# Variants of a minibinder against a Chromatium okenii PEP-CTERM protein

The starting design was a 94-residue helical minibinder set against strands and loops of its target, the PEP-CTERM sorting domain-containing protein from Chromatium okenii. Nothing was measured: all structures and effects on binding were computed predictions.

Target sequence: MFNNMTKSLLGLGLTLAVFGTAQAYPVSAQLEITGSSEVGITGHTLNVSGWTLSNLASSSLDIIGFDFTIGDTTRHFDNKDSTYPTSGNKTITLNSGSTDRVDNISLSFSGFNRTEAYLFAVDIDSDSLFNQWEAFNTVLFNNGSAANSVFKVTFAGGGILSMTLPETPVAVVNGKISTYTFTLTGEVPVPGTLLLLAAGMIGFRTRLLKA

Starting design: EDYENLSDEEIEKKIKETIKESEEKEKELEKKNLDRQIIAFLVILYFLLKEQAEFGLKNPPKTKEEKKELKEDFDDVKELIKQREKKLKEKEKQ

In silico complex, binder last:
Amino acid sequence: MFNNMTKSLLGLGLTLAVFGTAQAYPVSAQLEITGSSEVGITGHTLNVSGWTLSNLASSSLDIIGFDFTIGDTTRHFDNKDSTYPTSGNKTITLNSGSTDRVDNISLSFSGFNRTEAYLFAVDIDSDSLFNQWEAFNTVLFNNGSAANSVFKVTFAGGGILSMTLPETPVAVVNGKISTYTFTLTGEVPVPGTLLLLAAGMIGFRTRLLKA
Amino acid sequence: EDYENLSDEEIEKKIKETIKESEEKEKELEKKNLDRQIIAFLVILYFLLKEQAEFGLKNPPKTKEEKKELKEDFDDVKELIKQREKKLKEKEKQ
Repeated sequence: MFNNMTKSLLGLGLTLAVFGTAQAYPVSAQLEITGSSEVGITGHTLNVSGWTLSNLASSSLDIIGFDFTIGDTTRHFDNKDSTYPTSGNKTITLNSGSTDRVDNISLSFSGFNRTEAYLFAVDIDSDSLFNQWEAFNTVLFNNGSAANSVFKVTFAGGGILSMTLPETPVAVVNGKISTYTFTLTGEVPVPGTLLLLAAGMIGFRTRLLKA
Repeated sequence: EDYENLSDEEIEKKIKETIKESEEKEKELEKKNLDRQIIAFLVILYFLLKEQAEFGLKNPPKTKEEKKELKEDFDDVKELIKQREKKLKEKEKQ
């Protein structure tokens, strides 16, 4: 009795352990944000920044969603330009319908394969700085008491990786131009269908042994 | 080619040339099937150069200091473009 029960429990435990280790998909995404980080004499510092979302080569799933929320509630997105070329044949949907005076940009994608990128521009304003221009990094990154910005990438199957942006992130700086790079690397769960199949296979094995 | 000594008309011409060249480069990069990350960053840099030029067209610099600053802003982006174009050419040799 104990030997047969122990062997069955070890077999079930090994099956679950194999499914547990094989039930995660490696995923990786990168967000790069580039813009002018200084306000000049002429106000040439743009409150617009160029954003690149990349599905990296190490990722095993498509990107189906992107959400970015500005942490400082006194700031908002003004416009998002999505007219720049992207790699591949992606379909992109702006879920909110407008980026004017919103705190969150939410995008849905179809066909966003690994090694591909989506490029867009973002214009950001302050409610409290009526006649002043702010650099994009001042608005996006908290240098004080405001909450930090957060972004999420959703992969096929609904798994999410997210990052709360650092308060003082490190940039690559060339003159007045700053580039910030944020990389999400991780794993997302296997869809529940595979777990249901595994549970069914265990139940079927038990019936065969009984027979 | 110091911008600070250019007339207002010459500045406007430089700005319009910059816009046209940036748009042409963006179109050329759309057609390349190379390292997506290098190409994407180049597209963003040409976009930023164009946006700076369009802002300068709508808000023309008037003083020597303003004209000098416009040139510095263009040069900052152009230096990044030069660095990334070098990397792209190196990858094309592989």

The binder's second helix laid Ala40, Phe41, Val43, Ile44, Phe47 and Leu48 across a strand surface that included target Thr34, Gly50, Leu119 and Ala121. Its third helix met the target loops around Thr42 and Lys176.

## p.Gln52Phe/p.Glu69Leu

Binder Gln52, in helix 2, only grazed target Ile177. Glu69, in helix 3, hydrogen-bonded to the backbone of target Ile41 and Thr42 and formed a salt bridge with Lys176. Making both hydrophobic brought a large predicted loss against the start. The variant could not be placed reliably, possibly because leucine cannot make glutamate's polar bonds, though neither edit was tested alone.

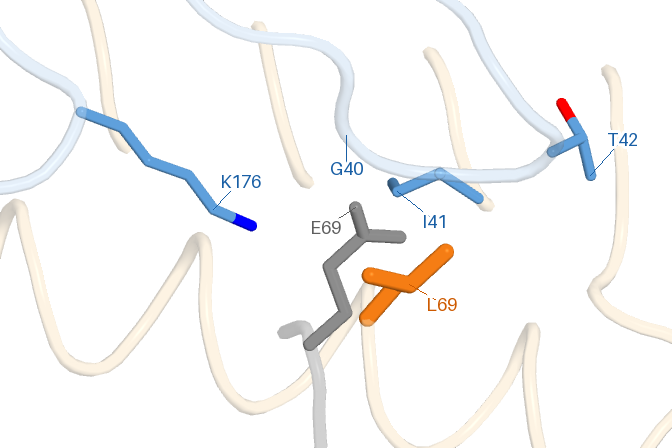
The p.Glu69Leu edit, with the old side chain gray, the new one orange, and target Gly40, Ile41, Thr42 and Lys176 blue. The close-ups each come from a single predicted structure, whose polar contacts are dashed; the discussion ignores those that don't recur across predictions.

## p.Glu79Asn

Binder Glu79, in helix 3, had no stable contact with the target. With neutral asparagine there, the variant came out ahead in the prediction and became the current lead. Asn79 made no lasting contact either, but binder Leu34 now touched target Ser87, and binder Asp35 approached target Glu116. These contacts did not readily explain the gain.

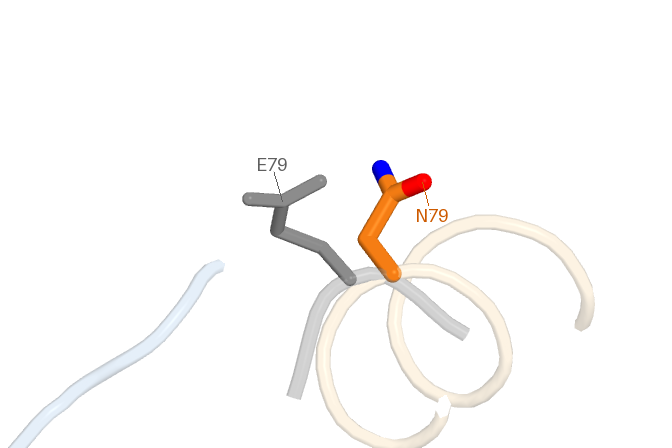
The p.Glu79Asn edit, with no target residue near enough to draw.

## p.Phe55Tyr/p.Asp73Met

Binder Phe55, in helix 2, nestled against target Gly43, His44, Leu46 and Trp133, while Asp73, in helix 3, touched target His44 and paired with the charge of Lys176. The variant was far inferior to the current lead by the score. The binder shifted, and Tyr55 hydrogen-bonded to the target Gly43 backbone, keeping His44 but leaving Leu46 and Trp133. Met73 lay against target Ser36, Leu46 and Lys176, and binder Glu69 also lost its salt bridge. Reduced aromatic packing or lost charge pairing could have been responsible.

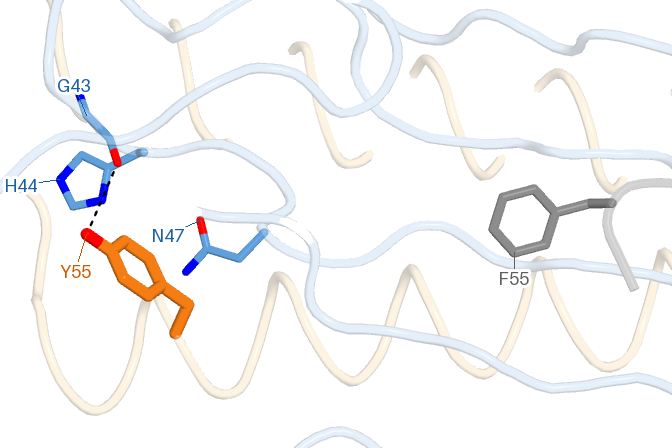
The p.Phe55Tyr edit near target Gly43, His44 and Asn47, with the old binder overlaid on the new pose.

## p.Gly56Ile/p.Asp73His

Binder Gly56, in helix 2, had no regular target partner, whereas Asp73 held its salt bridge to target Lys176. Changing both put the variant far behind in the prediction, with no dependable binding position. Isoleucine may have crowded a space suited to glycine, or histidine may have replaced the acid poorly.

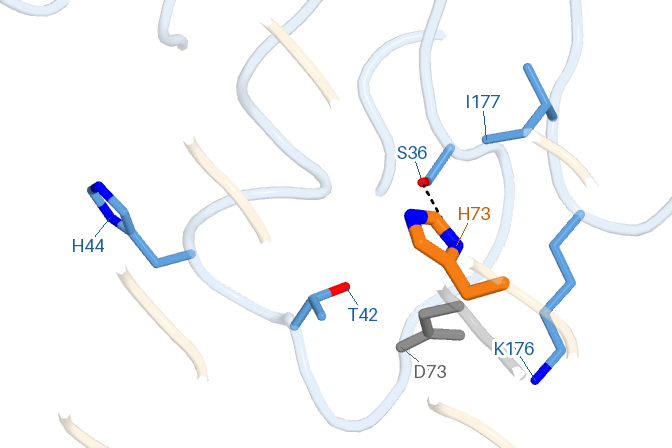
The p.Asp73His edit among target Ser36, Thr42, His44, Lys176 and Ile177.

## p.Asp35Asn

Binder Asp35, in the loop before helix 2, rested against target Glu116, another negative residue. Swapping it for the matching amide gave a large predicted loss. The binder's placement became uncertain even though a like-charge pairing had been removed, suggesting that aspartate had another role, perhaps in shaping the loop.

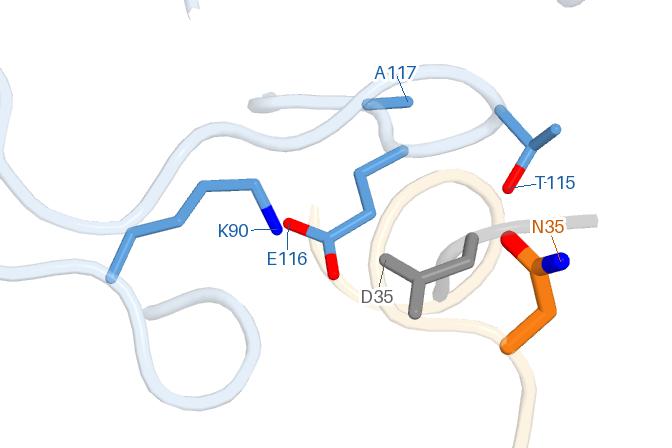
The p.Asp35Asn edit overlaid on the earlier pose, near target Lys90, Thr115, Glu116 and Ala117.

## p.Asp35Lys/p.Leu45Thr

This variant reversed the charge of binder Asp35, beside target Glu116, and put threonine at Leu45, a helix 2 residue that brushed target Thr34. By the score it was much inferior. No well-defined complex emerged, although lysine could in principle attract the glutamate. The effects of the two edits could not be separated.

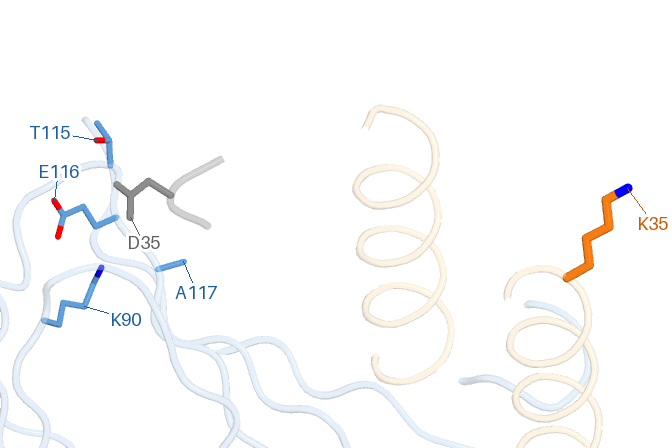
The p.Asp35Lys edit superposed on the earlier pose, with target Lys90, Thr115, Glu116 and Ala117.

## p.Phe47Leu

Binder Phe47, in helix 2, covered target Val48, Ser82 and Ala121. A large predicted loss followed its replacement with leucine. Leu47 kept target Ala121 and reached Tyr84 but no longer met Val48 or Ser82. The broad aromatic ring probably filled this patch better than a smaller, branched side chain.

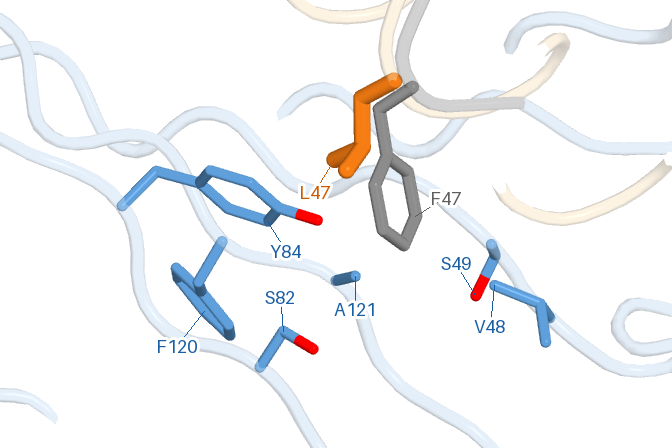
The p.Phe47Leu edit with target Val48, Ser49, Ser82, Tyr84, Phe120 and Ala121.

## p.Asp35Thr/p.Glu69Trp

Two binder acids were replaced: Asp35, next to target Glu116, and Glu69, which engaged target Gly40, Ile41, Thr42 and Lys176. The variant came out far behind the current lead in the prediction, and its docking was unresolved. Tryptophan cannot reproduce glutamate's bonding, but the loop edit could equally have caused the loss.

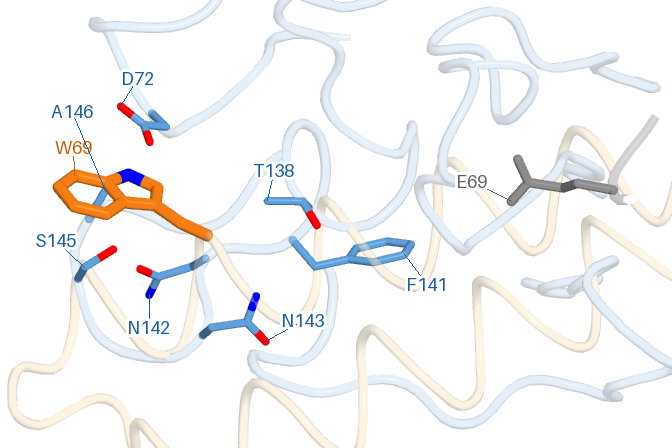
The p.Glu69Trp edit overlaid on the earlier pose, with target residues including Asp72, Thr138, Phe141 and Asn142.

## p.Asp35Trp

Bulky tryptophan took the place of binder Asp35, opposite target Glu116. The predicted loss was large, and no reliable arrangement was found. The ring may have been too big for this loop, although size alone would not account for the asparagine result.

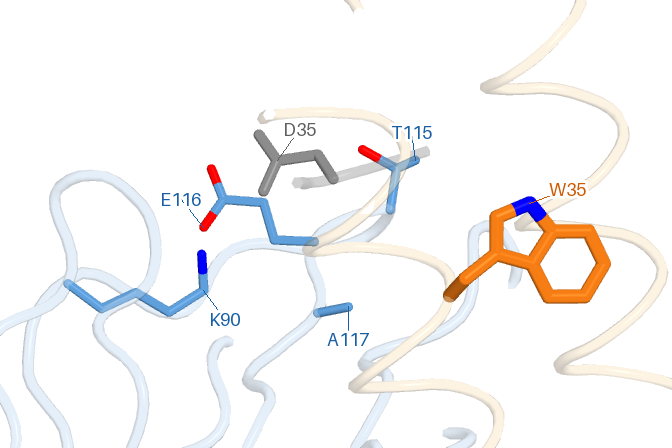
The p.Asp35Trp edit placed on the earlier pose, beside target Lys90, Thr115, Glu116 and Ala117.

## p.Leu34Arg

Leu34, in the same binder loop, leaned on target Ser87. Arginine there was far inferior by the score. The modelled complex was too uncertain for contacts to be read, but a long, charged side chain may have disturbed packing that leucine supported.

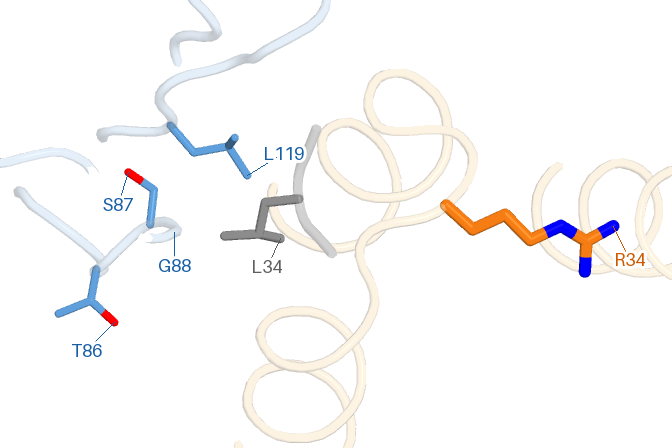
The p.Leu34Arg edit superposed on the earlier pose, near target Thr86, Ser87, Gly88 and Leu119.

## p.Leu80Ser

Binder Leu80, in helix 3, sat against target Asn174 and Ile177. The serine variant fell far behind in the prediction and had no clear seat on the target. Serine offers little nonpolar surface and favors helices less than leucine, and either property might have mattered.

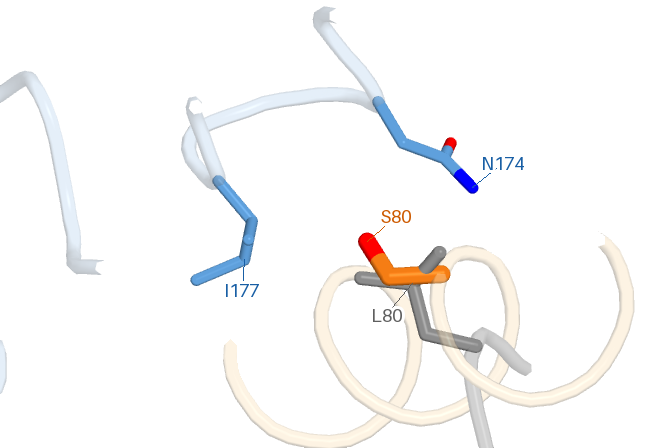
The p.Leu80Ser edit beside target Asn174 and Ile177.

## p.Asp35Glu

This edit lengthened binder Asp35 by one carbon while keeping its charge near target Glu116. It produced a large predicted loss and left the binding position in doubt. Together with the asparagine and tryptophan variants, this suggested that both short reach and negative charge mattered here.

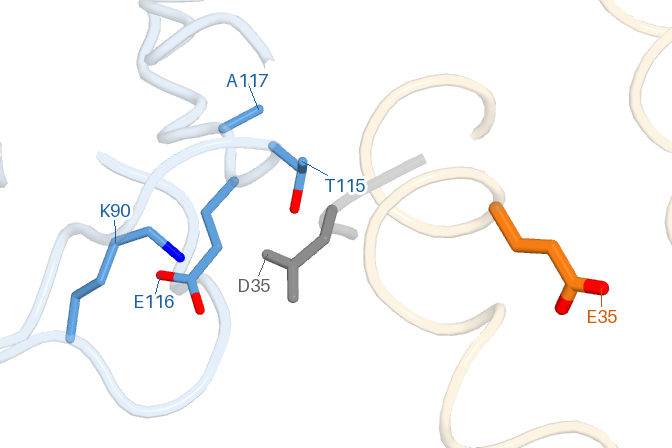
The p.Asp35Glu edit overlaid on the earlier pose, with target Lys90, Thr115, Glu116 and Ala117.

## p.Val77Phe

Binder Val77, in helix 3, contacted target Ile177. Phenylalanine was superior by the score and joined Asn79 in the current lead. Phe77 still met target Ile177, but the binder shifted: its Gln37 traded a hydrogen bond to target Gln30 for one to the Asn55 backbone, and its Phe41 reached target Glu32. Binder Leu34 left target Ser87, and the like-charge pairing at binder Asp35 disappeared. The larger side chain may have helped by reseating the helices.

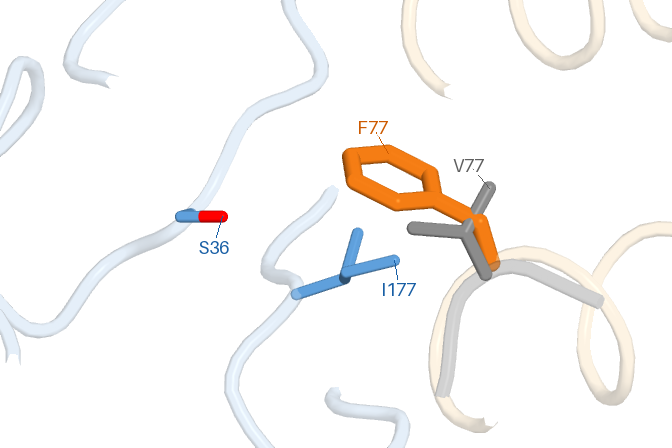
The p.Val77Phe edit with target Ser36 and Ile177.

## p.Glu26Met/p.Asp73Tyr

Binder Glu26, in helix 1, made no persistent target contact, while Asp73 now hydrogen-bonded to target Thr45 and kept its salt bridge with Lys176. The pair of edits gave a large predicted gain, and both entered the current lead. Tyr73 lay along target Lys176 and hydrogen-bonded to the Glu38 backbone, whereas Met26 found no steady partner. Binder Gln37 lost its bond to target Asn55. Binder Asp35 gained a hydrogen bond to target Asn89 and a salt bridge with Lys90, while again nearing Glu116. The new bonds plausibly contributed, but neither edit could be credited alone.

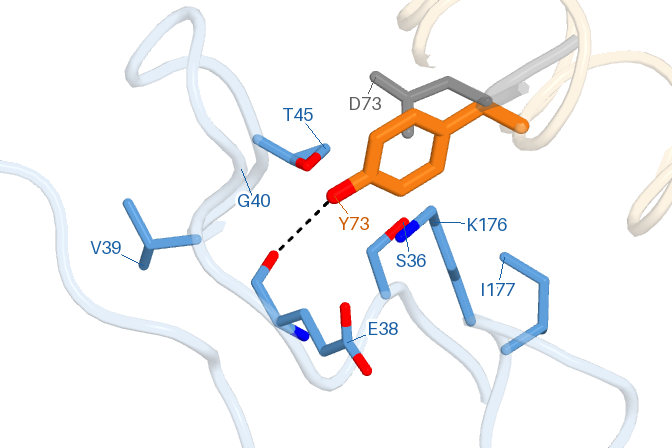
The p.Asp73Tyr edit among target residues including Ser36, Glu38, Thr45 and Lys176.

## p.Ile44Thr/p.Glu66Asp

Binder Ile44, in helix 2, pressed against target Gly50 and Leu119, and Glu66, in helix 3, touched target Thr42. The variant came out behind in the prediction and was not kept. Thr44 hydrogen-bonded to target Thr52 but lost Leu119, while Asp66 bonded to target His44. Binder Asp35 lost its links to target Asn89 and Lys90. The added hydrogen bonds apparently did not repay these losses.

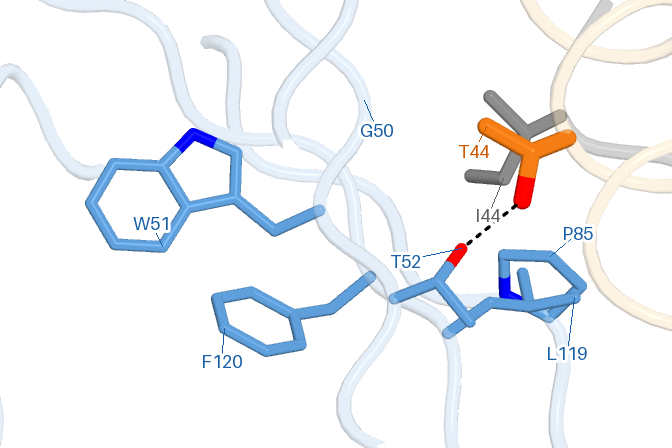
The p.Ile44Thr edit with target residues including Gly50, Thr52, Pro85 and Leu119.

## p.Glu26Met/p.Asp73Tyr/p.Val77Phe/p.Glu79Asn

The best design carried these four edits. It came out far ahead of the start in the prediction, with a confidently modelled interface.

Final sequence: EDYENLSDEEIEKKIKETIKESEEKMKELEKKNLDRQIIAFLVILYFLLKEQAEFGLKNPPKTKEEKKELKEYFDDFKNLIKQREKKLKEKEKQ

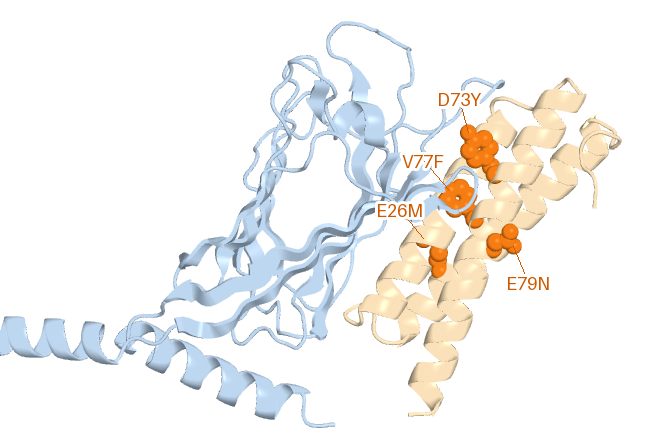
The whole final complex, with the target pale blue, the binder pale orange and side chains that differ from the start as orange spheres.

The predictions favored a hydrophobic face on binder helix 2, with Ala40, Phe41, Ile44 and Leu48 over the target strands, an aromatic ring at 47 and probably phenylalanine at 55. In the preceding loop they favored leucine at 34 and specifically aspartate at 35, which ended up bonded to target Asn89 and Lys90. On helix 3 they favored phenylalanine at 77 against target Ile177, leucine over serine at 80 and, for unclear reasons, asparagine at 79. Support for binder Glu69 and Tyr73, both bonded to target loop backbone, came from paired edits, as did that for Met26.

The changes to avoid, by these predictions, were shrinking the binder's hydrophobic contact residues, making them polar, and replacing its Asp35 merely because a like charge lay nearby.